The target is the glycine cleavage system H protein.

Target sequence: MSGLKFTEDHEWLSMESDEIGVVGITDYAQAQLGDLVFVELPEVGREVSQGEDIGVVESVKTASDIKSPVSGVVVAVNEALSDEPGKVNEDPTGEGWIYKISLSNASEVESLMDDAAYKALTGE

Starting binder sequence: SSEEEERRRIIEKIERLLRRMMRVVLNFLRKLEEGGVSEEEVERFFRIMREMYEHLMELLEELYELQ

Computed backbone of the complex, before any changes:
């Protein structure tokens, strides 16, 4: 998990390049939710602000909003999740990635939690 | 009023659960028509449906007990 950034809402961000970030939910989040049955993906081309609701993950018992960790424009979504939402459970930081965003304000990444801060939030 | 709020909350949970159940079933049926599903997908489907059914029964029992 080194190099990932996190939010208090349990999203992770991994920078694929200087301008493109990959976003998903953390291992902690998928474990808390249980088996996912649906992922609402954002539309490619959507402009969002940091902290804005951008999608939804639904488990057997509940639904949770996905918030964007940074401001930008959605440039890709993981289409496989429409048919296989369980990939988020199986590999939340890999094959379970949800969308990619082109950052409009790179300095926002500095406001996100590193691994140590996130572990402190979740109680280790 | 408090009992009425709790009853309404349970009904809302049941409605959301039913919508999730329908979506899960329809997605599974679509995958079957498109070329079938893996053994792992079938096992996951039945596990999820059992969990949803059990949760539905729990909610219905809670609702009945508030009558």
């Amino acid at each position: 998990m080194s190099g990932l950034k996190f939010t208090e809402d349990h999203e992770w961000l991994s920078m694929e390049s200087d301008e493109i970030g990959v976003v998903g939910i953390t291992d902690y989040a998928q474990a808390q939710l249980g088996d996912l049955v649906f992922v609402e993906l954002p539309e490619v081309g959507r402009e969002v602000s940091q902290g804005e609701d951008i999608g939804v993950v639904e488990s057997v018992k509940t639904a949770s909003d996905i918030k964007s960790p940074v401001s930008g424009v959605v440039v890709a979504v993981n289409e496989a999740l429409s048919d296989e939402p369980g990939k988020v459970n199986e590999d939340p930081t890999g094959e379970g990635w949800i969308y990619k965003i082109s950052l409009s304000n790179a300095s926002e990444v500095e406001s996100l939690m590193d691994d140590a801060a996130y572990k402190a939030l979740t109680g280790e | 009023s408090s009992e009425e709020e709790e009853r309404r909350r349970i009904i809302e949970k049941i409605e959301r659960l039913l919508r999730r159940m329908m979506r899960v079933v329809l997605n599974f049926l679509r995958k079957l028509e498109e070329g079938g599903v893996s053994e792992e997908e079938v096992e996951r489907f039945f596990r999820i449906m059992r969990e949803m059914y059990e949760h539905l029964m729990e909610l219905l029992e809670e609702l009945y007990e508030l009558q």

All structures and binding effects described here are computed, and none has been measured.

The first round changes the binder's second helix, with I to K at position 48 and E to A at position 51. I48 rests against the target's D35 and V37, while E51 touches target V60 and lies near the like charge of D35. In silico, affinity declines relative to the starting design, which remains the reference, the best design so far. No reliable bound arrangement emerges. Placing a charge against a valine may cost more than removing the repulsion gains.

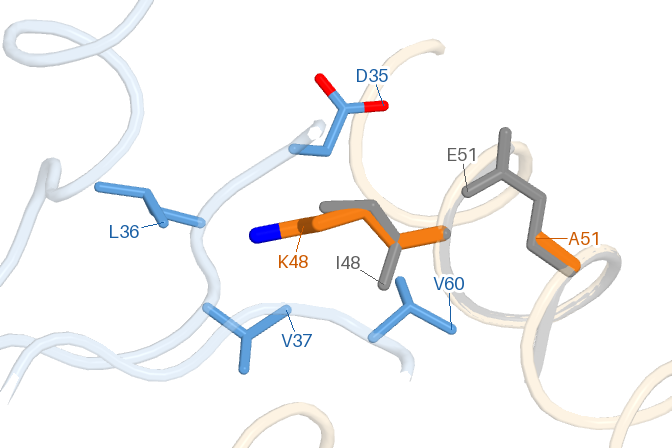
Mutations I to K at 48 and E to A at 51 are laid onto the earlier pose, with old side chains gray, new ones orange, and target D35, L36, V37 and V60 blue. Here and below, any dashes link polar atoms that lie close in one sampled model; some don't hold up in repeat predictions, and the text doesn't count them.

The next round examines R to M at position 23 and N to K at position 27, in the first helix. R23 lies against target F38 and forms a salt bridge with E58; N27 only grazes target S82 and D83. Predicted binding is essentially unaffected, and the reference stays. M23 keeps the F38 contact, K27 hydrogen-bonds to the S82 backbone, and binder R16 takes over the bridge to E58, so gains and losses may cancel.

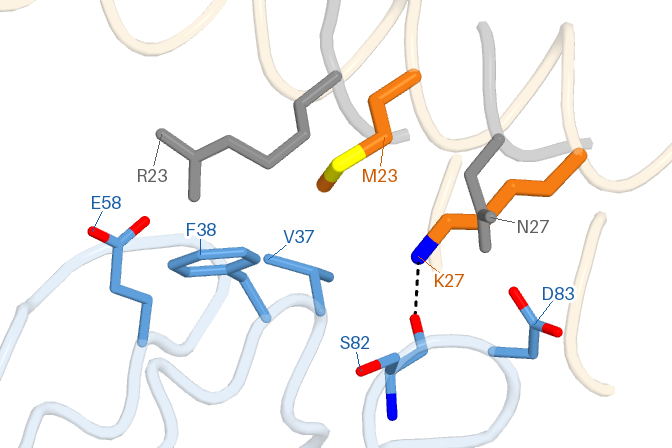
Mutations R to M at 23 and N to K at 27 appear with target F38, E58, S82 and D83.

Round three tries I to F at position 48 and E to Q at position 51, again replacing the residues that meet target D35, V37 and V60. The modelled variant seems to bind less strongly than the reference and is dropped. Its placement on the target is uncertain. Phenylalanine is hydrophobic but may be too bulky here, although the glutamine could also contribute.

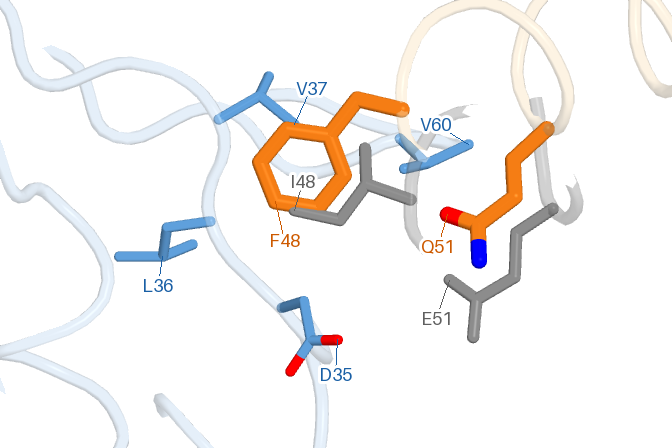
Mutations I to F at 48 and E to Q at 51 appear with target D35, V37 and V60.

Round four makes H to Y at position 55, where the second-helix histidine leans on target K61. Computed affinity improves greatly, and the variant becomes the reference. Y55 touches both K61 and neighbouring V60. Its larger, less polar ring probably offers a better surface for the hydrocarbon part of the lysine.

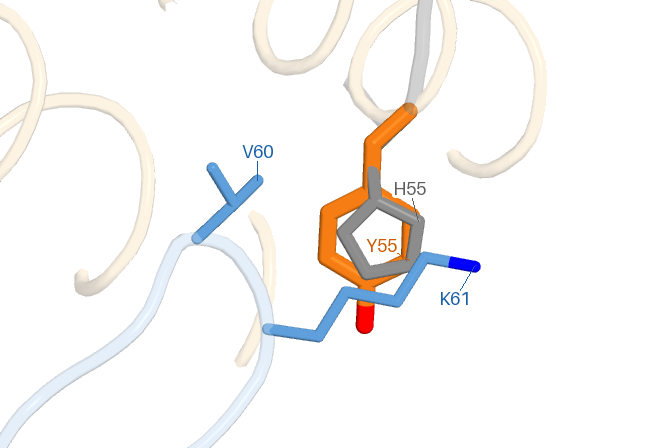
The H to Y mutation at 55 is shown beside target V60 and K61.

Round five examines Y to F at position 55, removing the hydroxyl from the ring that meets target V60 and K61. Predicted binding is about the same, and tyrosine stays. F55 retains only the K61 contact, which suggests that the ring matters more than the hydroxyl or the reach to V60.

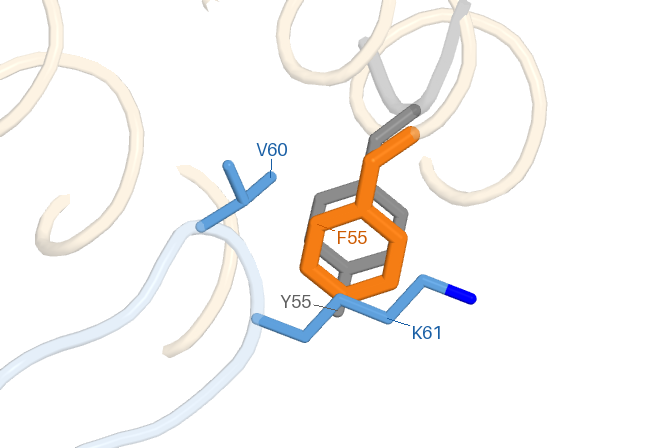
The Y to F mutation at 55 is shown beside target V60 and K61.

Round six introduces only I to M at position 48, opposite target D35 and V37. The variant is expected to bind far less strongly than the reference and is discarded. It finds no well-defined position on the target. Hydrophobicity alone seems insufficient: flexible methionine may fail to reproduce the compact, branched shape of isoleucine.

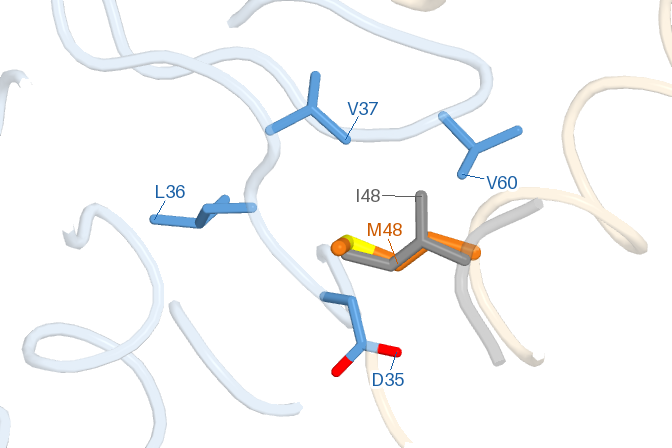
The I to M mutation at 48 is drawn with target D35, L36, V37 and V60.

Round seven pairs V to L at position 24 with R to K at position 44. V24, in the first helix, touches target V37; R44, in the second, bridges to target D35 and hydrogen-bonds to N89 and the L36 backbone. In silico, affinity falls sharply, and the reference holds. No dependable complex is available to explain the loss. Leucine might crowd V37, or lysine might replace arginine poorly.

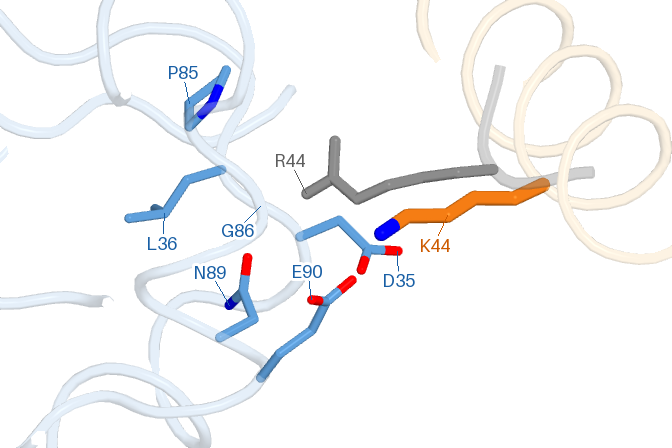
The R to K mutation at 44 is drawn with target D35, L36 and N89.

Round eight examines L to R at position 17, V to M at position 24, R to L at position 30 and R to K at position 47. On the target, the old residues respectively graze V60, touch V37, and form salt bridges with D83 and D35. Predicted binding is diminished, and none is kept. R17 hydrogen-bonds to the backbone of target V60 and K61, and M24 and K47 preserve their predecessors' contacts. However, L30 has no lasting partner, binder R23 leaves target F38 and E58, and binder R20 loses its bond to V60. These losses plausibly outweigh the gains.

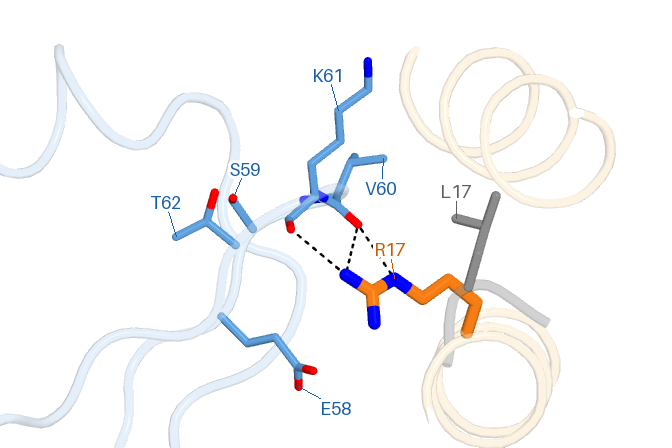
The L to R mutation at 17 appears beside target residues E58 to T62.

Round nine makes M to Y at position 52, a second-helix site lying against target V37 and V60. The modelled variant seems to bind about as strongly as the reference, so methionine stays. Y52 meets both valines, suggesting room for a ring, though binder R20 loses its backbone bond to V60.

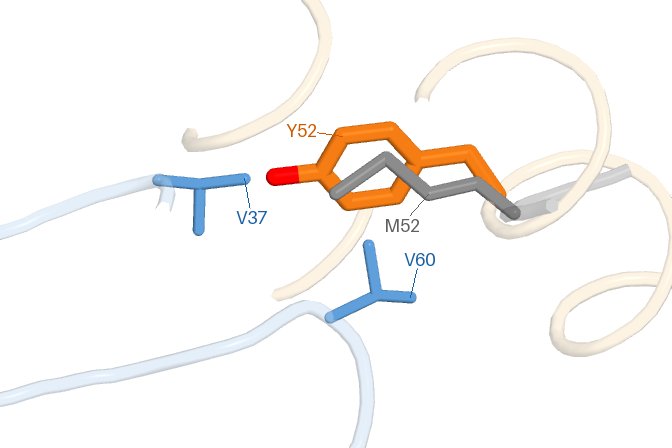
The M to Y mutation at 52 appears with target V37 and V60.

Round ten combines R to K at position 23, I to L at position 48, E to A at position 51 and M to H at position 52. R23 engages target F38 and E58, while the others together cover target D35, V37 and V60. Computed affinity declines steeply, leaving the reference unchanged. K23 lacks the salt bridge, A51 hardly reaches V60, and H52 gives up V37, while L48 keeps the old partners. Thinner coverage of the valines and the missing bridge may both contribute.

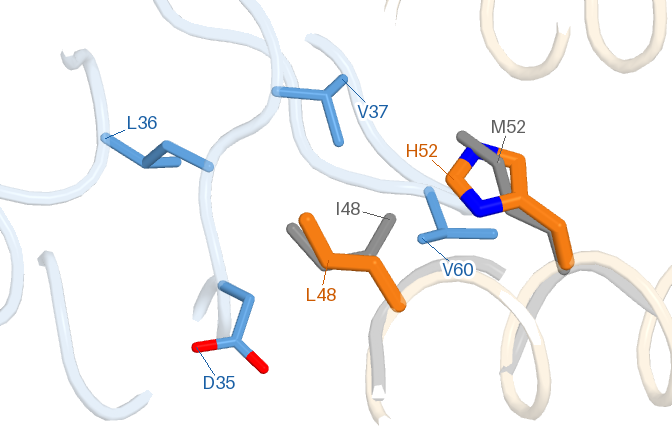
Mutations I to L at 48 and M to H at 52 appear with target D35, V37 and V60.

Round eleven examines R to Y at position 20, R to M at position 23, K to F at position 31 and E to K at position 40. Both arginines pair with target E58, R20 and K31 bond to the target backbone at V60 and D83 respectively, and E40 has no stable contact. Predicted binding is weakened, and the set is dropped. Y20 lies on target V37 and F38 and hydrogen-bonds to E58, M23 retains F38, F31 touches target E84, and K40 remains free. Although binder R16 now bridges to E58, the new contacts apparently do not repay the lost polar ones.

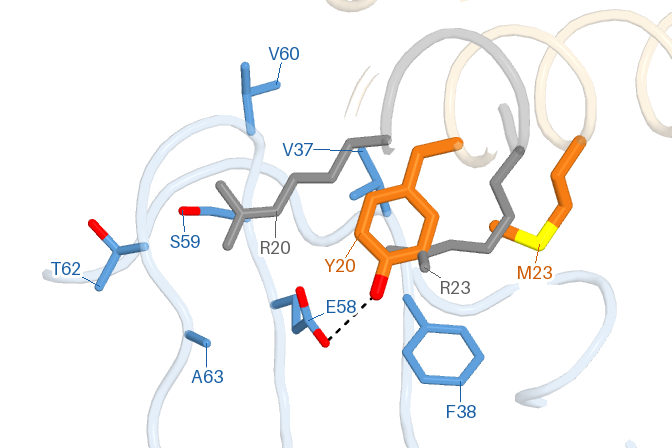
Mutations R to Y at 20 and R to M at 23 appear with target V37, F38, E58 and V60.

Round twelve makes N to R at position 27 and M to F at position 52. N27 skims target S82 and D83, and M52 covers target V37 and V60. The variant is expected to bind more strongly and becomes the reference. R27 hydrogen-bonds to the backbone of V37 and S82 and lies along target F38, D83 and P85. F52 keeps both valines, while binder L17 and V24 gain contact with V60 and F38 respectively. Arginine's reach is an attractive explanation, but either mutation could contribute.

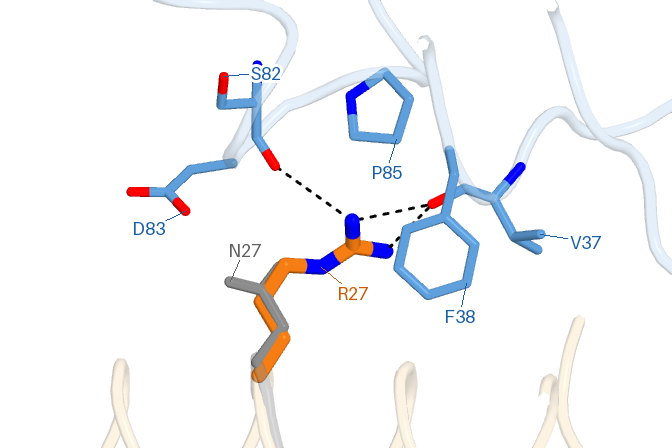
The N to R mutation at 27 is shown with target V37, F38, S82, D83 and P85.

Round thirteen introduces L to E at position 26, a first-helix site without persistent target contact. In silico, affinity is on par with the reference, which is retained. E26 also makes no lasting contact, which probably explains the tolerance.

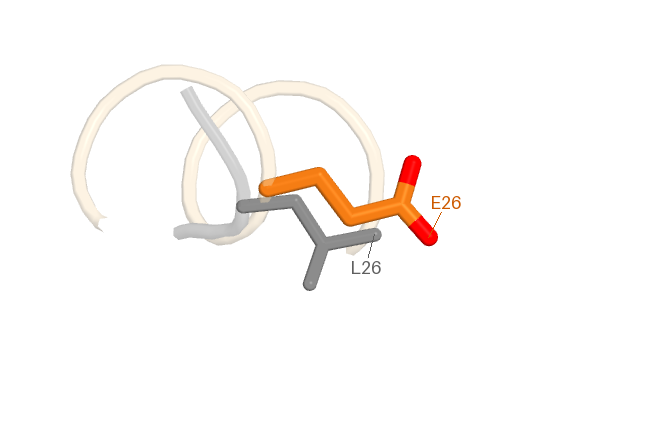
The L to E mutation at 26 is shown with no target residue near enough to draw.

Round fourteen examines I to A at position 48 and Y to E at position 55. I48 meets target D35 and V37, and Y55 rests on target K61. Predicted binding is greatly diminished, and neither is kept. A48 scarcely reaches the valines, E55 touches K61 without forming a salt bridge, and binder R44 loses its hydrogen bonds to target L36 and N89. The loss of nonpolar surface is a likely cause.

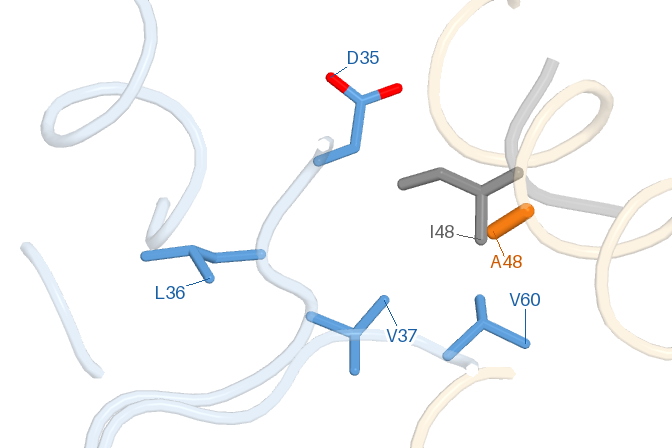
The I to A mutation at 48 is drawn with target D35, L36, V37 and V60.

Round fifteen tries L to Q at position 17 and R to D at position 27. L17 touches target V60, and R27 spans target V37, F38, S82, D83 and P85. The modelled variant seems to bind far less strongly than the reference and is set aside. Q17 bonds to the V60 backbone, but D27 disengages and binder V24 loses F38. Short and negative, aspartate probably cannot replace the arginine's bonds and may be repelled by D83.

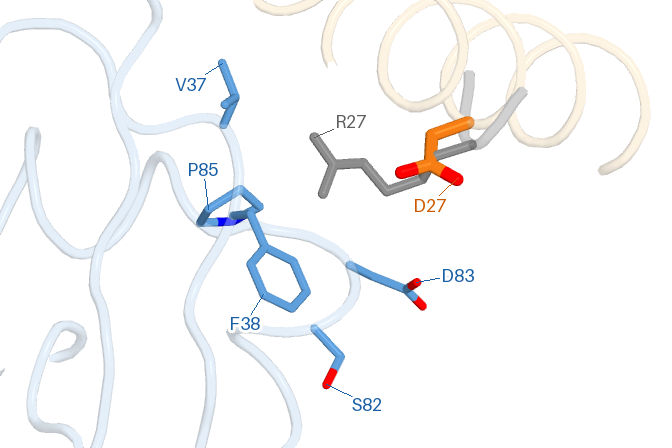
The R to D mutation at 27 is drawn with target V37, F38, S82, D83 and P85.

Round sixteen makes R to W at position 20 and R to K at position 23. Both arginines contact target F38 and E58, and R20 also touches target V37 and bonds to the V60 backbone. Computed affinity declines, so the reference stands. W20 lies against V37, F38 and E58 without the polar bonds, and K23 loses steady contact. Binder R16 steps in at E58 and V60, apparently without fully compensating.

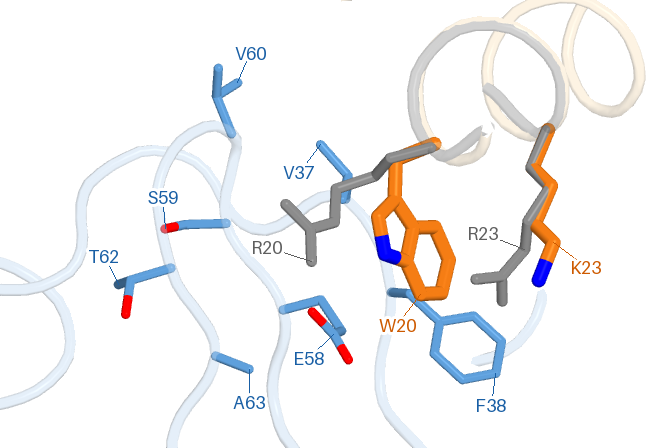
Mutations R to W at 20 and R to K at 23 appear with target V37, F38, E58 and V60.

Round seventeen examines Y to Q at position 55, replacing the ring on target K61. Predicted binding is reduced, and tyrosine is retained. Q55 still touches K61, so the difference presumably lies in the quality of packing, an amide offering less nonpolar surface than a ring.

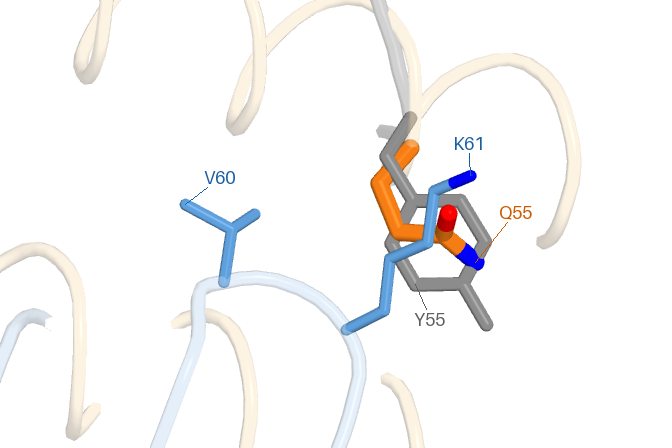
The Y to Q mutation at 55 is shown beside target K61.

Round eighteen introduces F to K at position 52, where the ring covers target V37 and V60. The variant is expected to bind much less strongly than the reference and is discarded. Its binding geometry is unresolved, but burying a charge against these valines is likely to be costly.

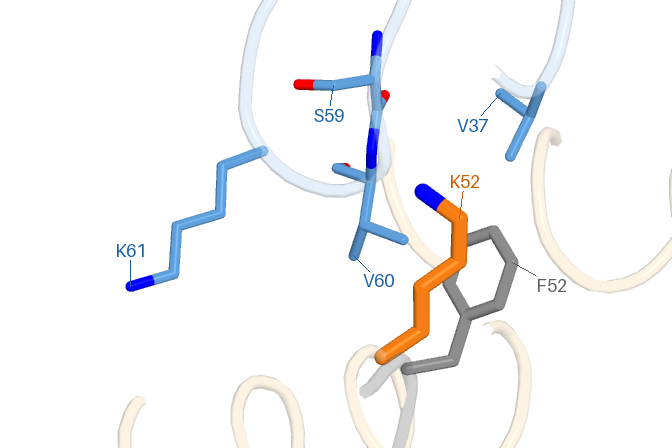
The F to K mutation at 52 is laid onto the earlier pose beside target V37, S59, V60 and K61.

Round nineteen combines L to A at position 17, E to Y at position 34, R to W at position 44 and Y to K at position 64. L17 touches target V60, R44 makes polar bonds with target D35, L36 and N89, and the other two lack stable contacts. In silico, affinity improves, and the variant becomes the reference. W44 settles against target V37 and P85, and binder R20 gains target T62, while A17, Y34 and K64 have no steady partners. Exchanging a polar network for a broad nonpolar contact may explain the gain, although the tryptophan is not tested alone.

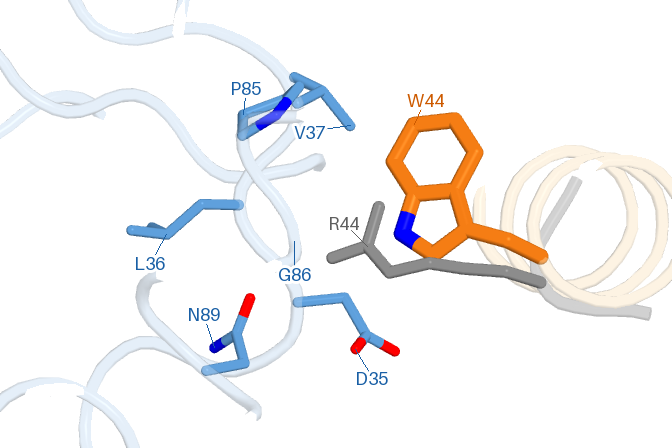
The R to W mutation at 44 appears with target D35, L36, V37, P85 and N89.

This last variant is the best overall, with a confidently modelled interface and far stronger predicted binding than the start. It carries A17, R27, Y34, W44, F52, Y55 and K64.

Final binder sequence: SSEEEERRRIIEKIERALRRMMRVVLRFLRKLEYGGVSEEEVEWFFRIMREFYEYLMELLEELKELQ

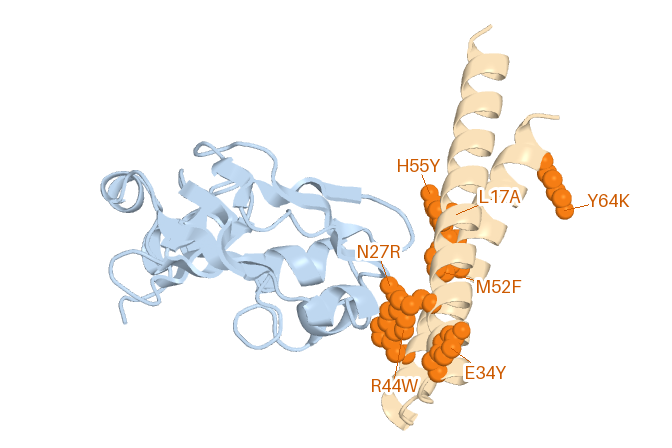
The final complex shows the target in pale blue and the binder in pale orange, with side chains that differ from the start as orange spheres.

The predictions favor a binder that covers the target's V37, F38 and V60 with well-fitted nonpolar side chains and meets nearby acids and backbone groups with long, positive ones. On the binder's first helix, this means arginines at 20 and 23 for target E58, valine at 24, and an arginine at 27 that reaches the target backbone at V37 and S82. On the second, it means isoleucine at 48, a largely nonpolar residue such as phenylalanine at 52, and tyrosine or phenylalanine at 55 against target K61. Tryptophan at 44 also appears suitable, though its support, like that for the first-helix choices, comes from combined mutations.

The predictions disfavor replacing binder I48, even with methionine, as well as placing lysine at 52, an acid at 27 or a flexible polar residue at 55. Variants that trade binder R20 for a ring also fare worse, so aromatic side chains seem to help only where the opposing surface suits them.